# Reading a minibinder's interface with a blue copper protein

The target is a bacterial blue (type 1) copper domain-containing protein: MRKFGRMGWVFPGLLLAAPLAAQGSGPAAELEPATIEVRMVDKGPTRFVFEPADIQVRPGDRVVWVQAGVMPHNVEFTEGPPEFAIAGVPASPFLTMKGQRWELVIDERFEAGRYAYICTPHVAMGMRGTIEVLDGSK

The starting design is a 75-residue minibinder: MEKLIEEFKPYGLDVKAVYKYFLKILEKAKKIAKEKGISLKEAFRKELEIFYFPFFIIYEEMFNKLYEKLKEELQ

A model of the two together, with the target as the first chain:
């Protein structure tokens, strides 16, 4: 009588940065925080990116930046909703070694809306990302 | 600073976007130069290369232009 109740709800092909919670147990899945990984990638001597560059998260989720290259990278928020206090989220340290991580919980500092961030030195080469914090209420 | 921004365009580096950051690097370089007994220019080059290697080594003329402009603003 052991049926595997685990189903692969992973949809191949098209992936949003934060998949919609369209499967699994509704309320229980919605209550568990997700971890969203963003890689900091050296694409060339003058080309650096966040992968994925654009993500969607819910209140309580955790975002983890992972150094995937060799050039120093950091995370500095530059924009947010009108009431966002940028000074309340200091820039990350520089991640200087492959595999180093920096984590951020989407806590009460982050109201629903769009946030933009950069790698401080490498915005000169367009190294930018966005976080959409979804409205978890109502 | 507009002249500097135009001079960097062919090299694909948005100086306007990081100008304040370059000033911060130069301020740090002032402290390092004093502590290590090296020139400000040498200290600034070393600190800048941490984040931009090999751009300013390859384009030394562009480094010199950046340094001279930023130095004027700190004096």
């Amino acid at each position: 009588m052991r049926k595997f109740g685990r189903m692969g709800w992973v949809f191949p092909g098209l992936l949003l940065a934060a998949p919609l919670a369209a499967q699994g147990s509704g309320p229980a899945a919605e209550l568990e925080p997700a971890t969203i990984e963003v890689r900091m990638v050296d694409k060339g001597p003058t080309r650096f990116v966040f992968e994925p560059a654009d993500i969607q998260v819910r209140p309580g989720d955790r975002v983890v930046w992972v150094q995937a290259g060799v050039m120093p990278h950091n995370v500095e928020f530059t924009e947010g909703p009108p009431e966002f206090a940028i000074a309340g989220v200091p820039a990350s340290p520089f991640l200087t070694m492959k595999g180093q991580r920096w984590e951020l919980v989407i806590d009460e500092r982050f109201e629903a809306g769009r946030y933009a961030y950069i790698c401080t030195p490498h915005v000169a080469m367009g190294m930018r990302g966005t976080i959409e914090v979804l409205d978890g209420s109502k | 600073m507009e002249k500097l921004i135009e001079e960097f365009k062919p090299y694909g580096l948005d100086v306007k976007a990081v100008y304040k950051y370059f000033l911060k690097i130069l301020e740090k370089a002032k402290k390092i130069a004093k502590e290590k007994g090296i020139s400000l220019k040498e200290a600034f080059r070393k600190e800048l290369e941490i984040f931009y290697f090999p751009f300013f080594i390859i384009y030394e003329e562009m480094f010199n232009k950046l340094y001279e402009k930023l130095k004027e603003e700190l004096q």

The site centres on the target's T120 and the short helix from P121 to M125, flanked by loops carrying P45, T46, M71, P72 and F94. Binder residues L13, D14, V18 and Y21 lie along the target's T120, P121 and A124. Binder F51 rests against the target's P72, F94 and P121, and binder Y52 hydrogen-bonds to the backbone of target P121 while touching M125.

All structures and outcomes here come from computation, so they are plausible predictions that no measurement has checked. Every mutation is in the binder and is made on the current lead, initially the starting design.

## 1. D14→T

Can you tell whether D14→T affects binding?

Prediction: It seems to, and binding weakens greatly.

Loop residue D14 sits against target A124, and their backbones share a hydrogen bond. With threonine, the model finds no reliable placement for the binder. That bond needs no particular side chain, so aspartate may matter by favoring the loop shape that presents it.

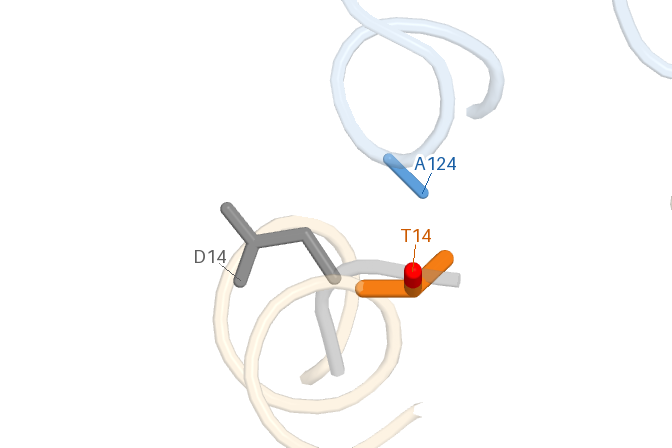
D14→T near target A124, overlaid on the earlier pose, with the old side chain gray, the new one orange and target residues blue. Here and below, any dashes link polar atoms that lie close in one sampled model; a bond that most other predictions lack is treated as absent in the text.

## 2. Y21→F

Does Y21→F improve binding to the target?

Prediction: Yes, it does.

In helix 2, Y21 lies against the target's T120 and P121. Phenylalanine keeps those contacts and adds target F94. Removing the hydroxyl probably lets the ring settle into this largely nonpolar patch. This design becomes the current lead.

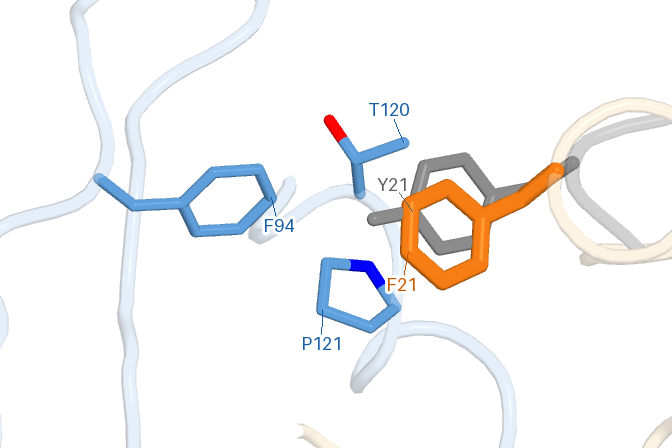
Y21→F with target F94, T120 and P121.

## 3. V18→M

Does V18→M give better affinity than the current lead has?

Prediction: No, much poorer affinity.

V18, also in helix 2, nestles against the target's P121 and A124. Methionine only grazes that stretch, and the backbone hydrogen bond from binder D14 to target A124 disappears. The longer side chain may hold the two surfaces apart.

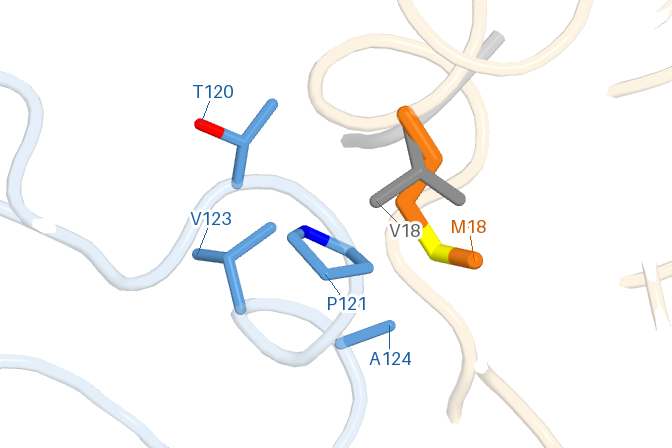
V18→M with target T120, P121, V123 and A124.

## 4. F21→W

For binding, is F21→W an improvement or a regression?

Prediction: A regression.

Tryptophan still meets the target's T120 and P121 but loses F94, while binder L13 picks up target M125. The larger ring system seems to fit less well than phenylalanine, which stays.

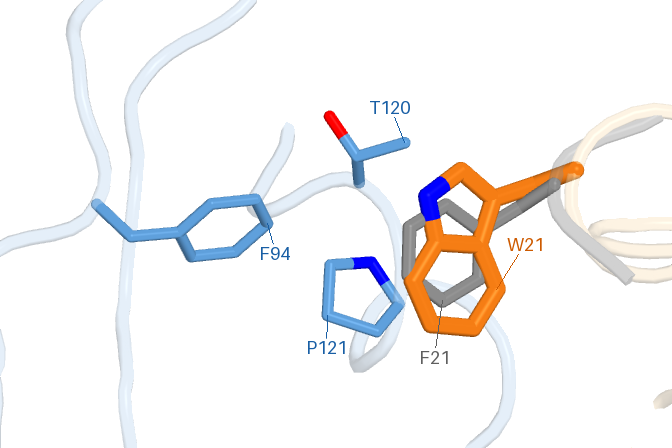
F21→W with target F94, T120 and P121.

## 5. F51→D

Is the F51→D design a stronger binder than the current lead, or a weaker one?

Prediction: A far weaker one.

F51, in helix 3, sets its ring among the target's P72, F94 and P121, and its backbone hydrogen-bonds to target H122. Aspartate yields no dependable complex. A short, charged group is probably costly to bury among these nonpolar rings.

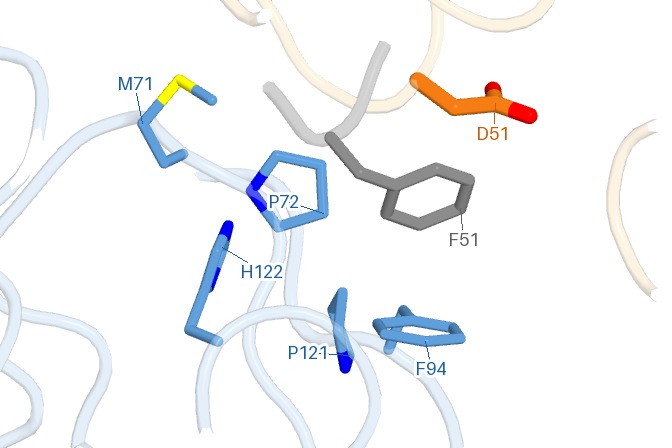
F51→D, overlaid on the earlier pose, with target M71, P72, F94, P121 and H122.

## 6. F51→R

Would you keep F51→R or drop it?

Prediction: Drop it, because binding suffers badly.

Arginine offers length and the opposite charge, yet the binder again has no convincing position. The patch appears to disfavor charge of either sign.

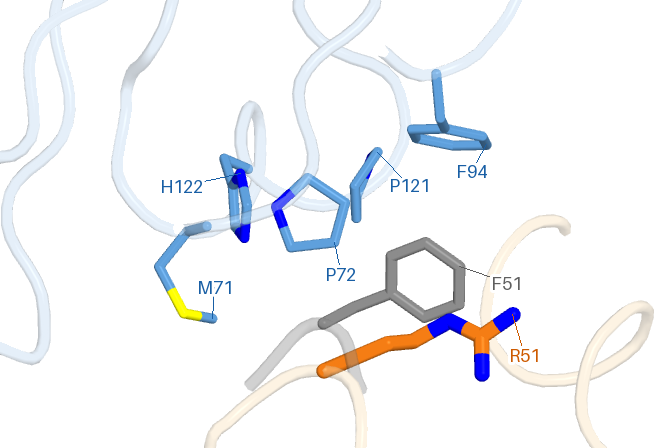
F51→R, overlaid on the earlier pose, with target M71, P72, F94, P121 and H122.

## 7. F53→M

Does F53→M make any difference to binding?

Prediction: It seems to, with binding falling sharply.

Loop residue F53 only brushes the target's P45 and M71, as does methionine, and binder F55 gains a contact with target T46. These contacts do not explain the loss. Perhaps F53 supports the binder's own fold.

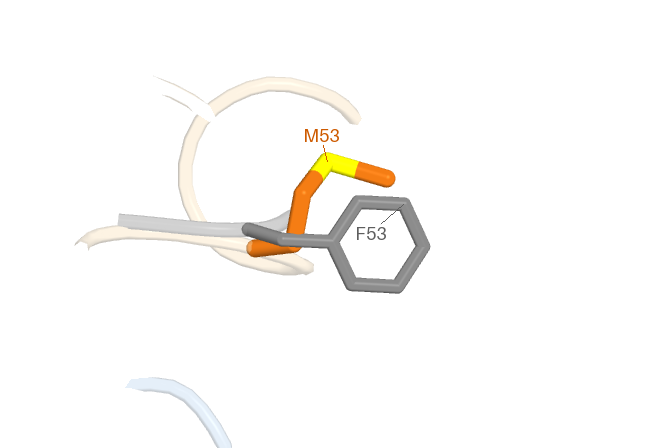
F53→M, with no target residue near enough to draw.

## 8. V18→I

Does V18→I improve binding?

Prediction: No, it makes binding much worse.

Isoleucine stays against target A124 but loses P121, although binder L13 gains target M125. With methionine also faring badly, the likely reading is that this space has no room for even one extra carbon.

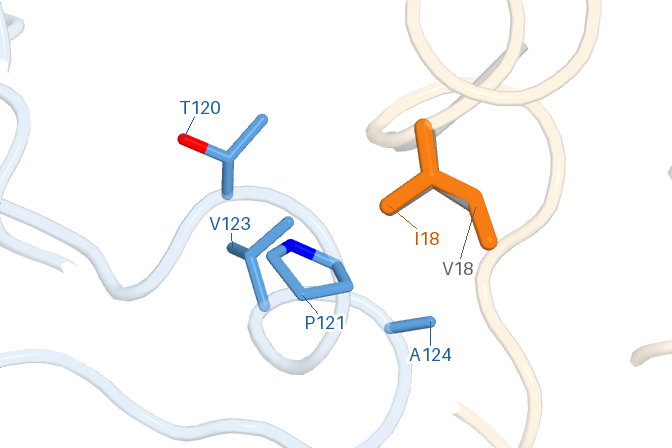
V18→I with target T120, P121, V123 and A124.

## 9. D14→H

Does D14→H raise affinity above that of the current lead?

Prediction: No, affinity is far poorer.

The binder shifts. Histidine gives up target A124, hydrogen-bonds to target T78 and lies against T78, I118 and V123. Binder L13 moves from target A124 to E79, binder F55 meets target T46, and binder V18 leaves the target's P121 and A124. The new contacts apparently cannot replace the original seating, which aspartate may help to hold.

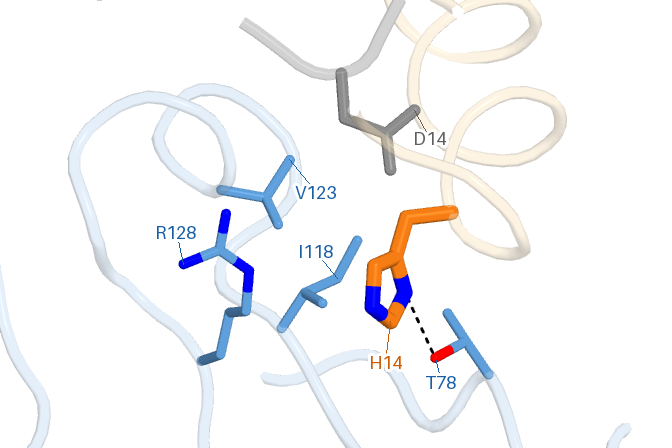
D14→H with target T78, I118, V123 and R128, the old binder overlaid on the new pose.

## 10. F53→Y

Is F53→Y a step forward or back for binding?

Prediction: A large step back.

Tyrosine skims target M71 and no longer reaches P45, too small a change to account for the result. If this side chain serves the fold, it may need a ring that is wholly nonpolar, which neither tyrosine nor methionine supplies.

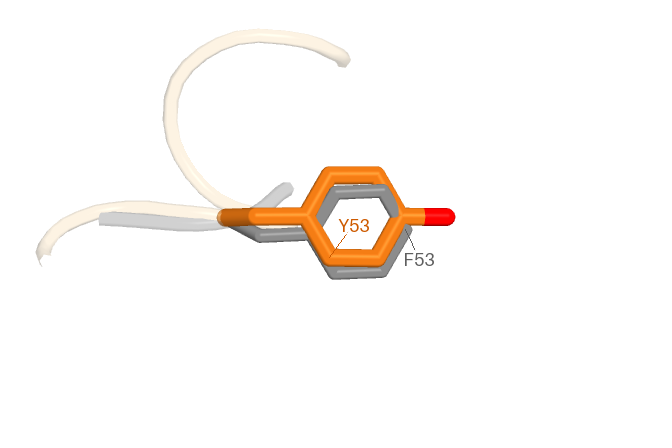
F53→Y, with no target residue within drawing range.

## 11. L13→F

Which describes the L13→F design, a stronger binder or a weaker one?

Prediction: A stronger binder.

From its loop, L13 touches target A124. Phenylalanine keeps that contact and extends to target M125, whose sulfur-bearing side chain is a good partner for an aromatic ring. Designs 4 and 8 also reach M125 but sacrifice other contacts, whereas here it seems to come at no cost. This design, carrying F13 and F21, becomes the current lead.

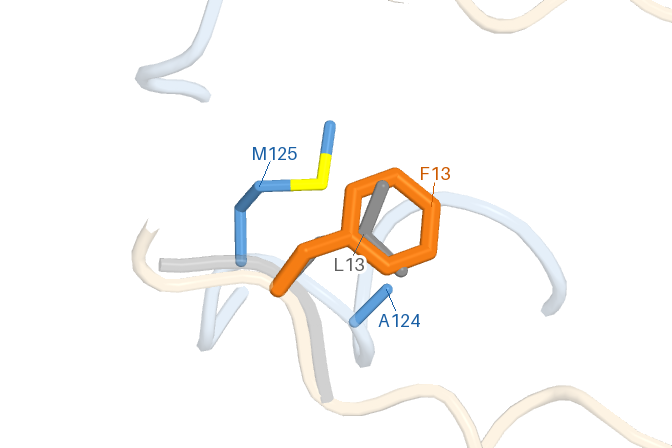
L13→F with target A124 and M125.

## 12. P54→H

Should we keep P54→H or drop it?

Prediction: Drop it, as binding suffers.

P54 begins helix 4 and rests on target P45. Histidine makes no lasting contact with the target, and binder F21 loses target F94. Proline's rigid ring may both pack locally and set the geometry for residues farther away.

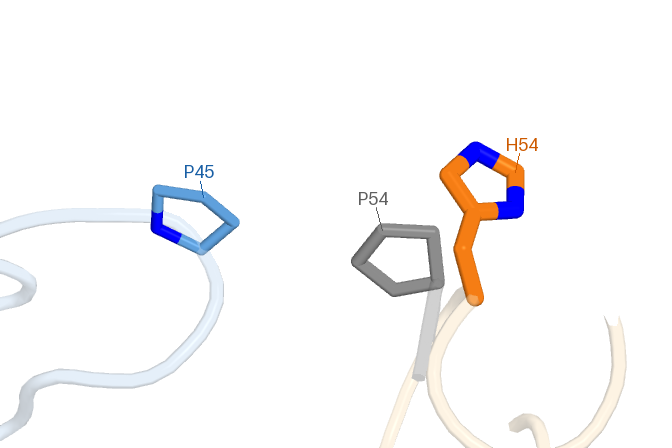
P54→H with target P45.

## 13. F51→S

Can you tell whether F51→S changes binding?

Prediction: It seems to, and binding weakens severely.

Serine is uncharged, yet no trustworthy pose emerges. Charge therefore cannot be the whole story at this position, and losing the ring's coverage of the target's P72, F94 and P121 probably matters too.

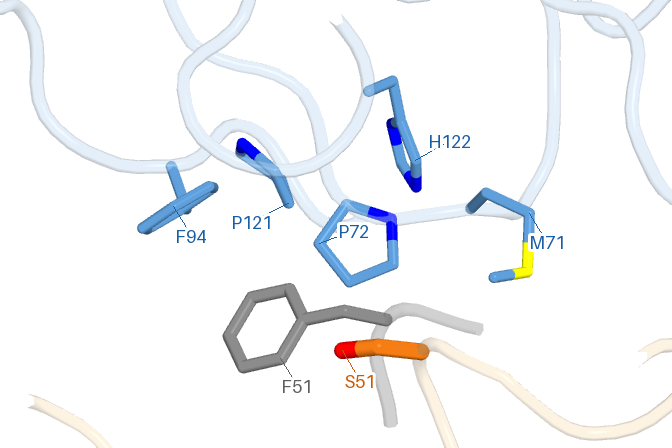
F51→S, overlaid on the earlier pose, with target M71, P72, F94, P121 and H122.

## 14. P54→V

Does P54→V help the binder bind?

Prediction: No, binding becomes far worse.

Valine is nonpolar and close to proline in size, but the contact with target P45 gives way to an uncertain complex. Together with histidine, this suggests that proline's backbone constraint matters. The contacts do not show why valine fares worse.

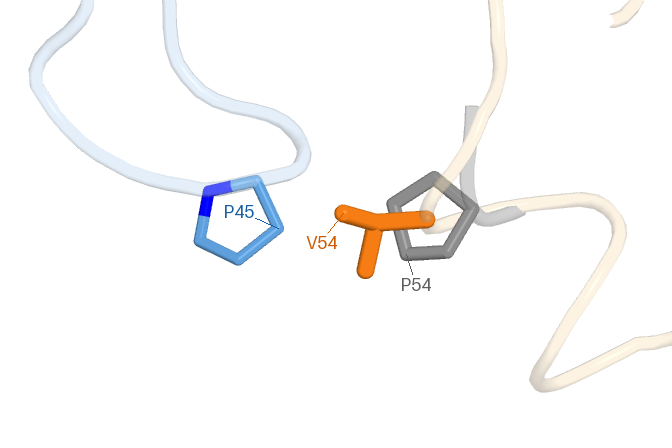
P54→V, overlaid on the earlier pose, with target P45.

## 15. F21→L

Does F21→L give better affinity than the current lead has?

Prediction: No, much poorer affinity.

Phenylalanine spans the target's F94, T120 and P121, while leucine leaves the binder's placement unresolved. Since tyrosine and tryptophan both preserve a pose, a flat aromatic face seems to be required, with phenylalanine the closest fit.

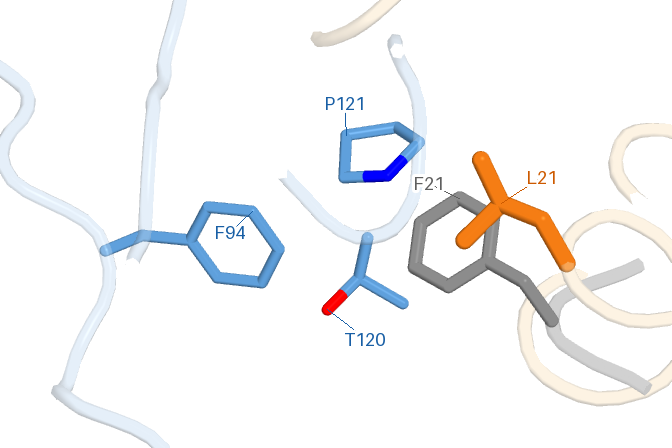
F21→L, overlaid on the earlier pose, with target F94, T120 and P121.

## 16. F51→V

Is F51→V an improvement or a regression in binding?

Prediction: A major regression.

Valine is hydrophobic, but it too gives no credible complex. It is probably too short to bridge the target's P72, F94 and P121. All the replacements tried here point to a need for a large nonpolar surface.

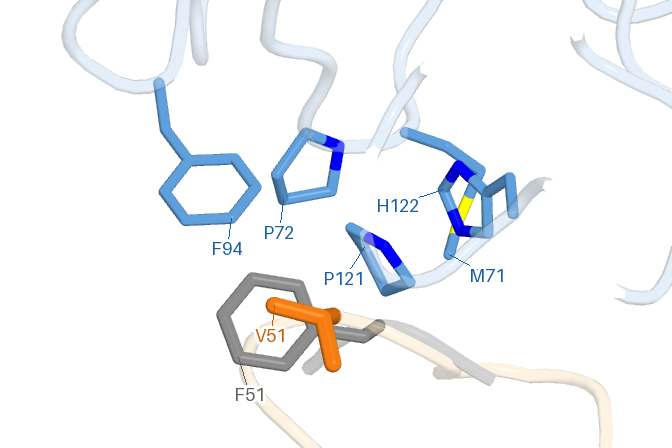
F51→V with target M71, P72, F94, P121 and H122.

## What this target wants

The best design overall is design 11, which combines Y21→F and L13→F: MEKLIEEFKPYGFDVKAVYKFFLKILEKAKKIAKEKGISLKEAFRKELEIFYFPFFIIYEEMFNKLYEKLKEELQ

It is predicted to bind far better than the starting design, and its interface is modelled with confidence.

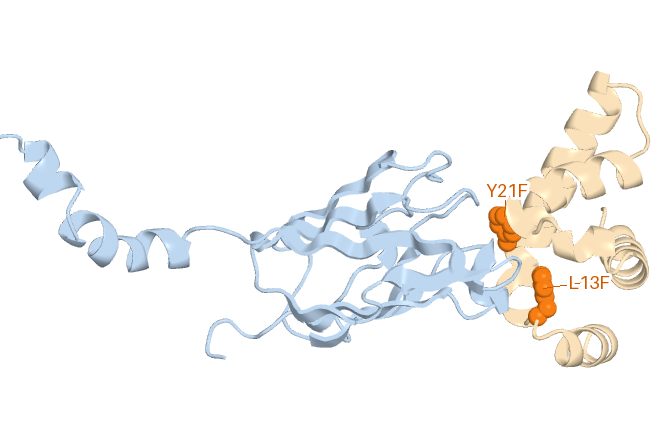
The final complex, with the target pale blue, the binder pale orange and the side chains changed from the start as orange spheres.

The predictions favor a close, mostly nonpolar fit around the target's P121 helix. Phenylalanines at binder positions 21 and 51 cover the target's P121 and F94, and another at 13 reaches the target's A124 and M125. Binder position 18 does best with compact valine, and position 14 with aspartate, whose backbone bonds to target A124. Binder Y52 hydrogen-bonds to the backbone of target P121 and touches H122 and M125, though no mutation tests it. Binder F53 and P54 are worth retaining, possibly for the shape they give the binder.

The predictions disfavor charged or small side chains at binder position 51, a hydroxyl, a larger ring or no ring at 21, extra bulk at 18, and threonine or histidine at 14. New contacts appear to help only when the existing fit survives.